Antibody mutations against a CO dehydrogenase flavoprotein C-terminal domain-containing protein

The starting design is an antibody Fv that lies across a mostly helical face of its target, a CO dehydrogenase flavoprotein C-terminal domain-containing protein from Streptomycetaceae. All structures and binding outcomes here are computed, not measured.

Target sequence: MDQDAVMRAKVLLLGANRRVVRGPRGLSAYRVLTGVNPEVYGSKLVKVLVEAGRSPRVAELPQARVALLEEAVAVARGLSPANPYRARMLALAVAALDEEQGASETS

Starting design: VH: EVQLVQSGAEVKKPGASVKVSCKASGYSFTGGFIYWVRQAPGQGLEWIGEIFILTLTTNFNEKFKSRATLTVDTSTSTAYLELSSLRSEDTAVYYCARFVTMKYWGQGTLVTVSS VL: DIQMTQSPSSLSASVGDRVTITCKASQNIYTLLAWFQQKPGKAPKGLIYSASTLQSGVPSRFSGSGSGTDFTLTISSLQPEDFATYYCQQFWLFPFTFGQGTKVEIK

Backbone model:
């Protein structure tokens, strides 16, 4: 893991002064930080990934939407059973992914 | 349409290895999970493991971890299961499936291990 | 490993019958359970994910319920194409274990 990238991600999150930093900047930071401390950052990464999969930036990119939601599932699976957010985050990510695939089949 | 097409049936002797392929089509093979499941004749389903294509992260049923290898080739959109040190109890139909809910399954690959 | 126990192991029913299959987990799996249908000589097919959410393309006569350790699959009016073996699978913790299956046979 690149320790300079970890420090830059922490500085970005502190500078934003929010519980959850959303959008591309938050997504980038949480990906880096979840790599070293998934129990602290992973639930936030799941939330931001699901939101990114529903954003206007990927509205016409169904494969990008699916990829973001699949990453959300992978992150949620990586959380400890003792993590109080794991069940909700995993259910959220799975539901979002199935909704996305259901929509493509009914077009 | 999403399709998973597996390699053909294999007959192996005990101690050999087998490599089953699973070619995906109808979606982008740049992310997602490929599950591997097997079913012995007349028996239920047994989960072997999974691979997340984006990171190549694998998770295994401990029963298979020492003998199983999961790989992908993104240039051919193909996932592979290799199972070594085969025994007669490894005789089964081997399935690949896509996705966390396993909505899409390959047709299965019969591997017969006989002395 | 989480053990999944289905009841009954088999049942005989007539077209039009209401069929109920149960699945019990050896520990809390929240709602992280899927149901599958398998016909002889065919690969399994996903029916329900996250205990109660119907997969796209699956007829509305199929429904799922439950949370924690006790789960139910219901077919409200059995059709000729529903004679198959049904499996539950948990995806809370590795390994993702299946129930032993419930065979639904024509009476």
């Amino acid at each position: 893991m690149d320790q300079d990238a970890v420090m830059r991600a922490k500085v970005l999150l502190l500078g934003a002064n929010r519980r959850v930093v959303r959008g591309p900047r938050g997504l980038s930071a949480y990906r880096v930080l979840t790599g070293v401390n998934p129990e602290v950052y992973g639930s936030k990464l799941v939330k931001v990934l699901v939101e990114a999969g529903r954003s206007p930036r990927v509205a016409e990119l169904p494969q990008a939407r699916v990829a973001l939601l699949e990453e959300a599932v992978a992150v949620a699976r990586g959380l400890s059973p003792a993590n109080p957010y794991r069940a909700r985050m995993l259910a959220l990510a799975v539901a979002a992914l199935d909704e996305e695939q259901g929509a493509s089949e009914t077009s | 349409e999403v399709q998973l097409v597996q390699s053909g049936a294999e007959v192996k002797k005990p101690g050999a290895s087998v490599k089953v392929s699973c070619k995906a089509s109808g979606y982008s093979f740049t992310g997602g999970f490929i599950y591997w499941v097997r079913q012995a004749p007349g028996q239920g389903l047994e989960w072997i493991g999974e691979i997340f294509i984006l990171t190549l992260t694998t998770n295994f049923n401990e029963k298979f971890k020492s003998r199983a290898t999961l790989t992908v080739d993104t240039s051919t959109s193909t996932a592979y299961l290799e199972l070594s040190s085969l025994r007669s109890e490894d005789t089964a139909v081997y399935y690949c499936a896509r996705f966390v809910t396993m909505k899409y399954w390959g047709q299965g690959t019969l591997v017969t291990v006989s002395s | 490993d989480i053990q999944m126990t289905q009841s009954p192991s088999s049942l005989s029913a007539s077209v039009g019958d209401r069929v109920t299959i149960t699945c019990k987990a050896s520990q809390n799996i929240y709602t992280l359970l899927a149901w599958f249908q398998q016909k002889p000589g065919k690969a399994p097919k996903g029916l329900i994910y996250s205990a109660s959410t119907l997969q796209s393309g699956v007829p509305s006569r199929f429904s799922g319920s439950g949370s924690g350790t006790d789960f139910t699959l219901t077919i409200s009016s059995l059709q000729p194409e529903d004679f198959a073996t049904y499996y539950c699978q948990q995806f809370w913790l590795f390994p993702f274990t299946f129930g032993q299956g419930t065979k639904v046979e024509i009476k």

Numbering runs sequentially along each chain. Heavy-chain F33 and F52 cover the target helix bearing E70, A74 and R77, while heavy-chain E50, R98 and K103 form salt bridges with target R77, E70 and E105, respectively. Light-chain Y30, L32, Y49 and W92 line the target stretch from P81 to D98. Each step tries a mutation on the parent sequence, the best design so far.

What happens with heavy-chain G32Y, in CDR-H1? The predicted effect is strongly negative, and the parent sequence stays. The glycine backbone hydrogen-bonds to target E70, whereas the mutant cannot be placed reliably on the target. A bulky ring may not fit here, or the loop may need glycine's flexibility.

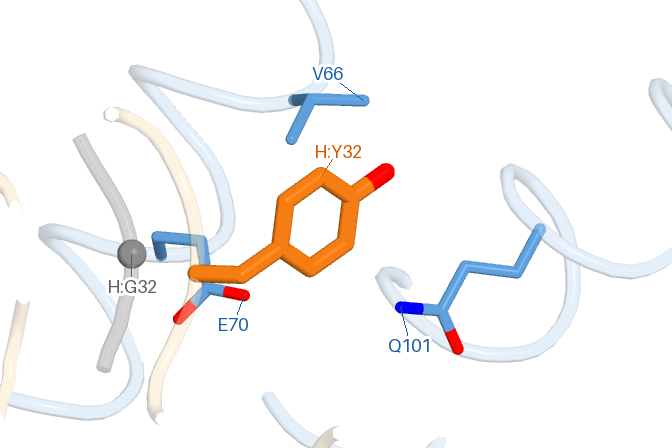
Heavy-chain G32Y near target V66, E70 and Q101, with the old side chain gray, the new one orange and target residues blue. Throughout, dashed lines are the polar contacts of just the one model drawn; the text goes by what most predictions agree on, which may be fewer bonds.

How does the framework mutation light-chain Y49R fare? It ranks better and becomes the parent sequence. Tyrosine rests against target V94 and D98; arginine concentrates on D98, adding a salt bridge and a hydrogen bond to its backbone. Light-chain S50 also gains a hydrogen bond to D98, and light-chain L32 reaches V94. The benefit could come from the charge pair, these neighboring contacts, or both.

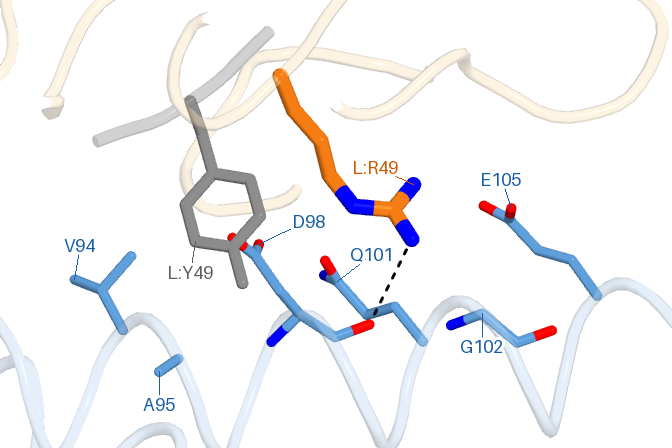
Light-chain Y49R with target V94, A95, D98 and nearby residues.

What does heavy-chain F33V do in CDR-H1? It is predicted to be harmless, but is not adopted. Phenylalanine touches target V73 and A74, while the shorter valine finds no lasting contact. The pose shifts and the light chain loses hydrogen bonds to D98. These losses do not explain the level result, though the ring appears dispensable.

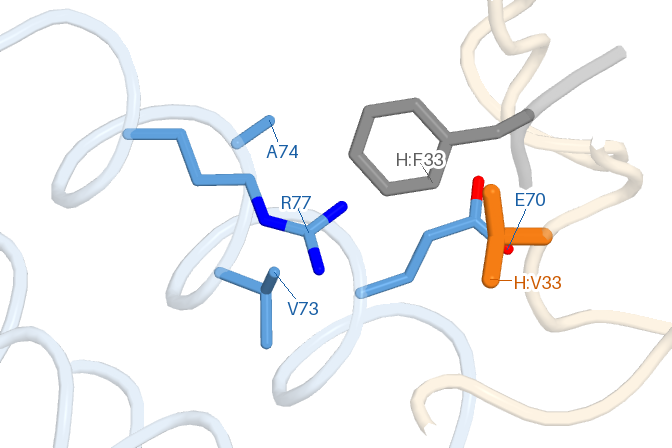
Heavy-chain F33V beside target E70, V73, A74 and R77.

Does heavy-chain F99Y, in CDR-H3, change anything? Predicted affinity is about the same, so the parent sequence stands. Phenylalanine only grazes target E70 and Q101, and tyrosine settles on no partner. Neither ring seems to contribute much.

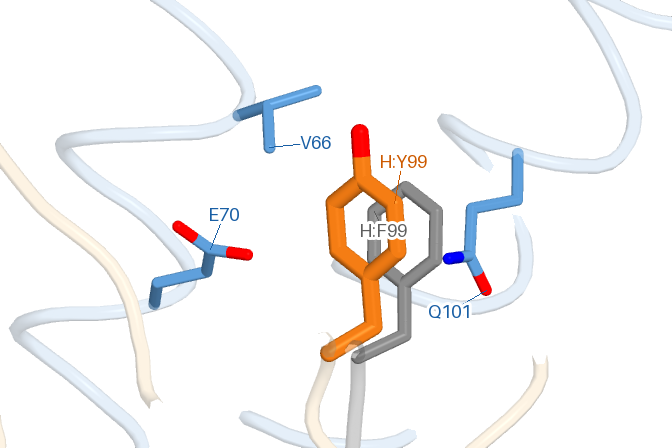
Heavy-chain F99Y near target V66, E70 and Q101.

What about heavy-chain V100G, next door? The predicted effect is neutral, and valine stays. Its nonpolar contact with target L97 gives way to a hydrogen bond from the glycine backbone to Q101, and one may offset the other.

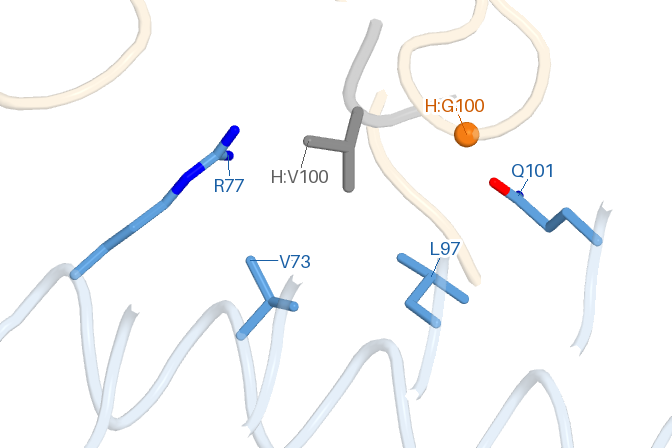
Heavy-chain V100G with target V73, R77, L97 and Q101.

How does heavy-chain F33Y compare with the parent sequence? It ranks worse and is dropped. The ring keeps target V73 but trades A74 for R77. Heavy-chain F52 loses E71 and light-chain F94 loses R77, while heavy-chain Y104 replaces light-chain S56 against E105. Since valine is tolerated, the trouble is probably the added hydroxyl, whose size or polarity may disturb the surrounding fit.

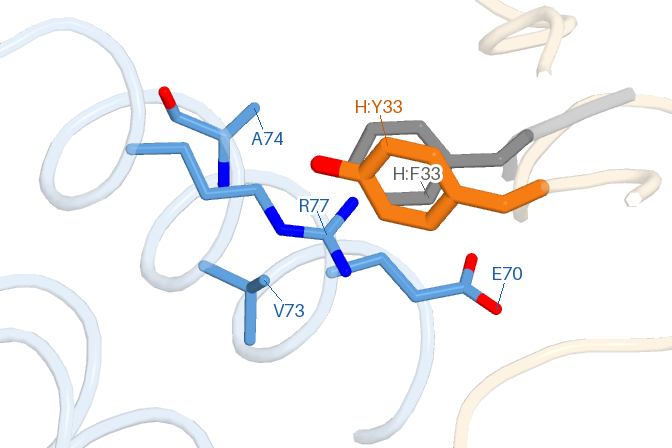
Heavy-chain F33Y beside target E70, V73, A74 and R77.

What follows from light-chain F96I, in CDR-L3? The ranking is essentially unchanged, and phenylalanine remains. Its ring lies against target R77, which isoleucine hardly reaches. New contacts, from heavy-chain T101 to Q101 and from light-chain F91 to V94, may compensate.

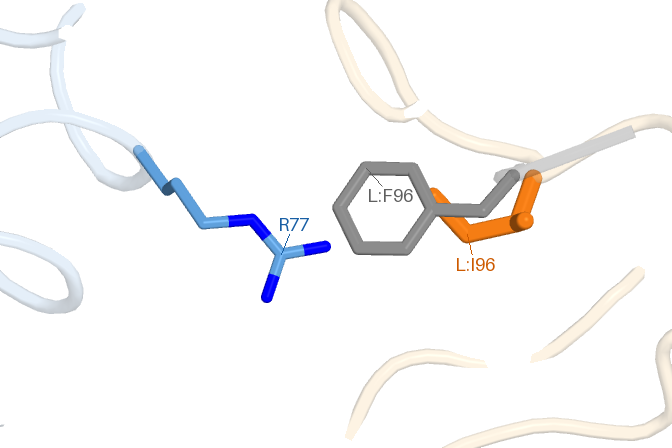
Light-chain F96I next to target R77.

How does heavy-chain F99R turn out? Predicted affinity is higher, and this becomes the parent sequence. Where phenylalanine skims target E70 and Q101, arginine lies along D98 and Q101 and forms salt bridges with D98 and E105. A long, positive side chain plausibly suits this acidic patch better than either ring. The pose also moves: heavy-chain V2, L54 and V100 gain E105, A67 and V94, respectively, while heavy-chain F33 and F52 leave A74.

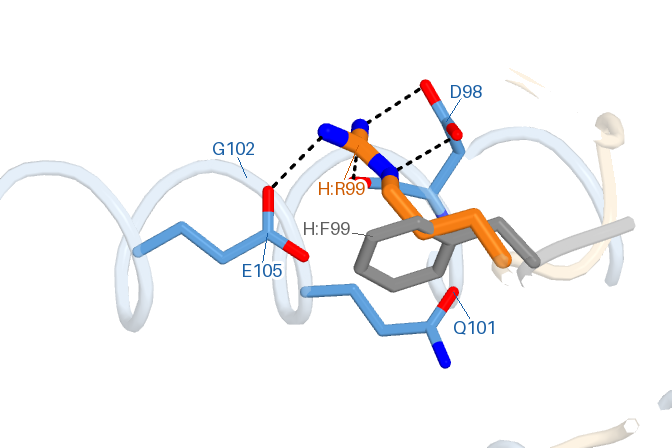
Heavy-chain F99R with target D98, Q101, G102 and E105, the old binder overlaid on the new pose.

And heavy-chain R99I? The predicted effect is negative, so arginine is kept. Isoleucine merely brushes target Q101, and the salt bridges to D98 and E105 vanish. The pose shifts, returning heavy-chain F33 and F52 to A74, evidently without making up the loss. This supports the inference that charge and reach matter here.

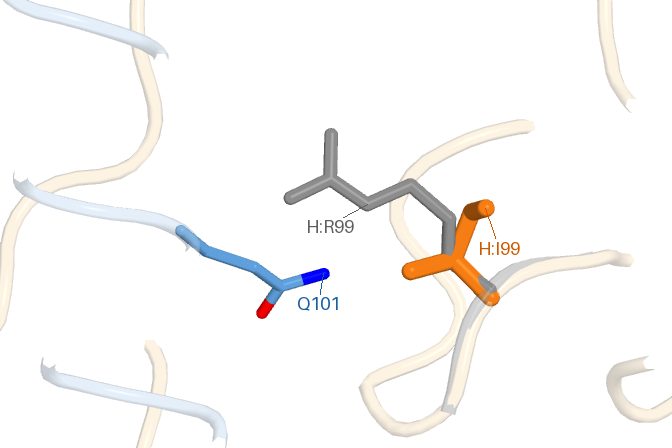
Heavy-chain R99I near target Q101, the old binder overlaid on the new pose.

What does the charge reversal light-chain R49E do? It is predicted to be harmless, though the parent sequence keeps arginine. Contact with target A95 and the salt bridge to D98 are lost, leaving glutamate faintly touching V94, while light-chain L32 gains A91. That salt bridge is thus not essential in this design, perhaps because heavy-chain R99 now also pairs with D98.

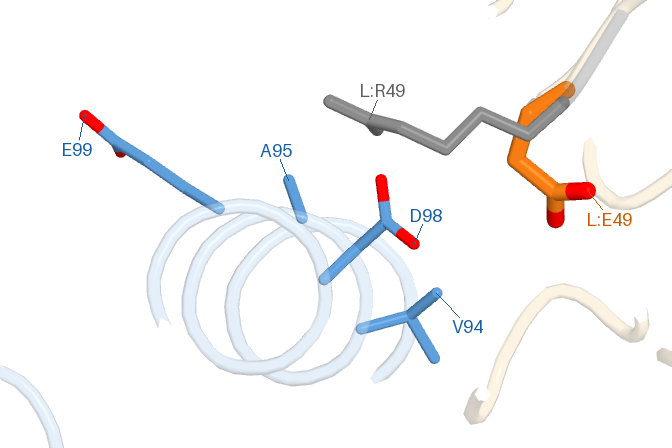
Light-chain R49E with target V94, A95, D98 and E99.

Does heavy-chain L54I, in CDR-H2, make a difference? It ranks level with the parent sequence and is set aside. Leucine meets target A67, while isoleucine spreads over V66, A67 and E70, and heavy-chain F52 regains A74. Broader contact does not guarantee a better design, and either nonpolar shape seems adequate.

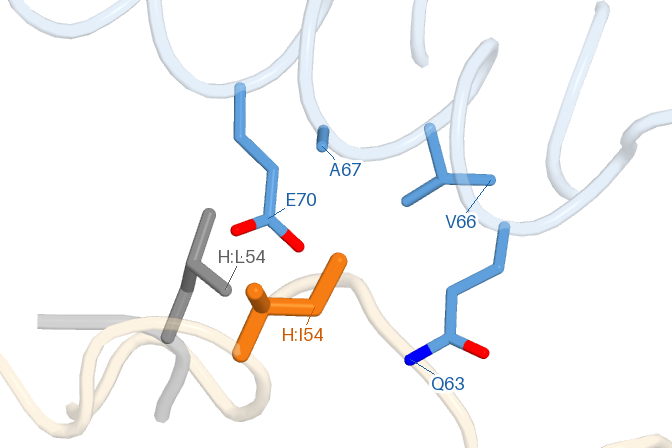
Heavy-chain L54I beside target Q63, V66, A67 and E70.

What is the effect of light-chain Y30W, in CDR-L1? It is predicted to be harmful, and tyrosine stays. Both rings sit on target A87, so the larger one finds no new partner. Across the interface, heavy-chain L54 loses A67 and heavy-chain F52 gains A74. These contacts offer no clear explanation for the decline.

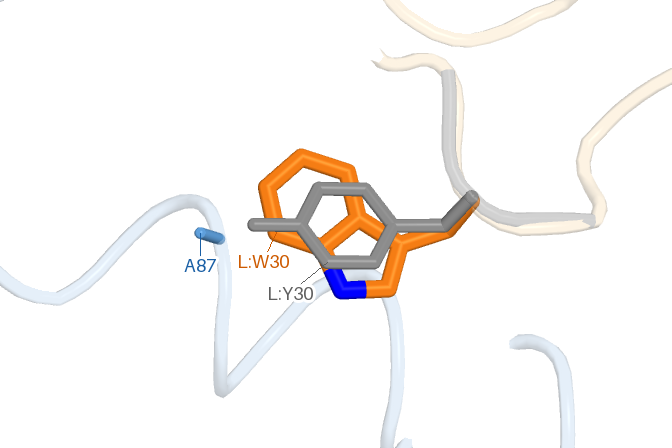
Light-chain Y30W at target A87, the old binder overlaid on the new pose.

Where does heavy-chain T101Y, in CDR-H3, lead? Predicted affinity holds steady, and the mutation is not carried forward. Threonine hydrogen-bonds to target D98, whereas tyrosine leans on V94. The pose shifts, breaking the salt bridge from heavy-chain R99 to D98 but restoring heavy-chain F33 and F52 to A74. Nonpolar gains may balance the polar losses.

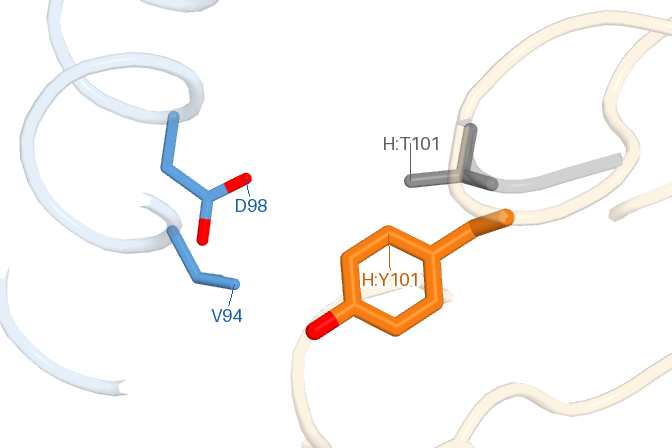
Heavy-chain T101Y with target V94 and D98, the old binder overlaid on the new pose.

How does light-chain L32Y perform in CDR-L1? The predicted effect is neutral, leaving the parent sequence in place. Tyrosine keeps leucine's contact with target L90, adds V94 and hydrogen-bonds to the A91 backbone. As the pose shifts, however, heavy-chain G32 loses its hydrogen bond to E70 and heavy-chain F33 trades V73 for A74. The local gain may be cancelled elsewhere.

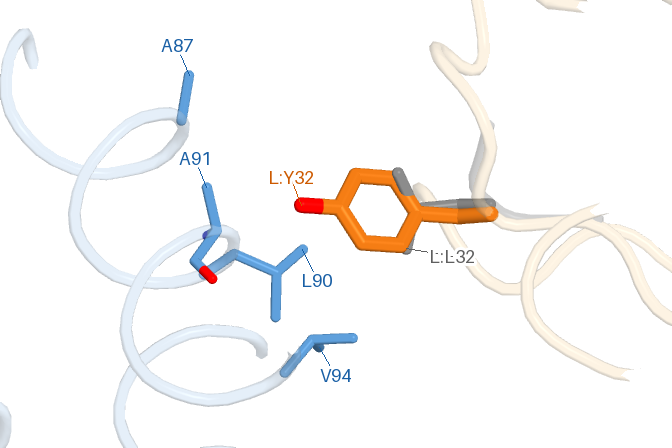
Light-chain L32Y with target A87, L90, A91 and V94, the old binder overlaid on the new pose.

What comes of heavy-chain F52R, in CDR-H2? It is predicted to be helpful and is carried forward. Phenylalanine simply rests on target E70; arginine keeps that contact and adds a salt bridge, while heavy-chain V100 gains V73. A positive group likely complements this glutamate better than an uncharged ring.

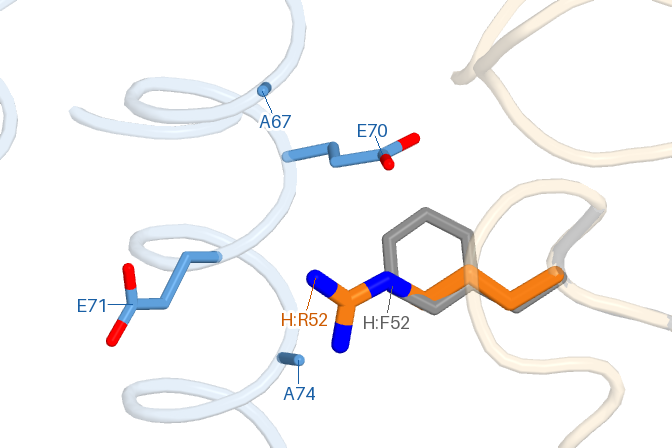
Heavy-chain F52R beside target A67, E70, E71 and A74.

The best design overall combines light-chain Y49R + heavy-chain F99R + heavy-chain F52R. It ranks far better than the start, and its interface is predicted with confidence.

Final design: VH: EVQLVQSGAEVKKPGASVKVSCKASGYSFTGGFIYWVRQAPGQGLEWIGEIRILTLTTNFNEKFKSRATLTVDTSTSTAYLELSSLRSEDTAVYYCARRVTMKYWGQGTLVTVSS VL: DIQMTQSPSSLSASVGDRVTITCKASQNIYTLLAWFQQKPGKAPKGLIRSASTLQSGVPSRFSGSGSGTDFTLTISSLQPEDFATYYCQQFWLFPFTFGQGTKVEIK

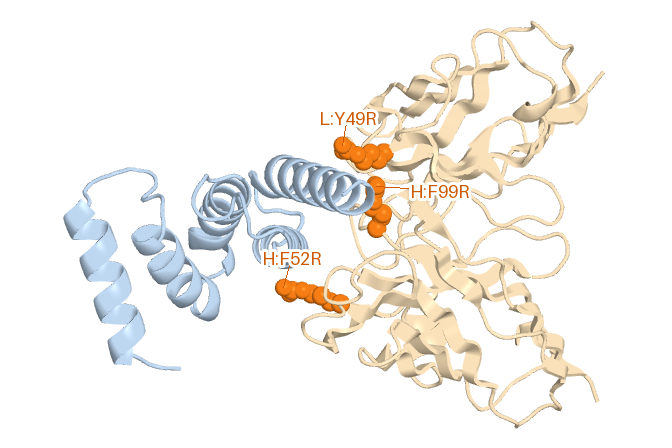
The final complex, with the target pale blue, the binder pale orange and side chains that differ from the start as orange spheres.

Against this target, the predictions favor long, positive side chains facing its acidic residues: heavy-chain R52 at E70, and heavy-chain R99 at D98 and E105. Light-chain R49, pairing with D98 and E99, is favored over tyrosine, although glutamate does about as well once heavy-chain R99 is present.

The modelled interface also rests on heavy-chain E50 and Y35 holding target R77, heavy-chain R98 and Y104 at E105, and light-chain W92 covering P81, R86 and A87, though none of these is tested by mutation. Nonpolar side chains at heavy-chain 33, 54 and 100 and light-chain 32 and 96 cover the helices, with some latitude in size.

The predictions most strongly favor keeping glycine over tyrosine at heavy-chain 32. They also argue against tyrosine at heavy-chain 33, tryptophan at light-chain 30 and giving up the charge at heavy-chain 99. None of the added aromatic bulk improves predicted affinity; every gain comes from replacing a ring near an acidic target residue with arginine.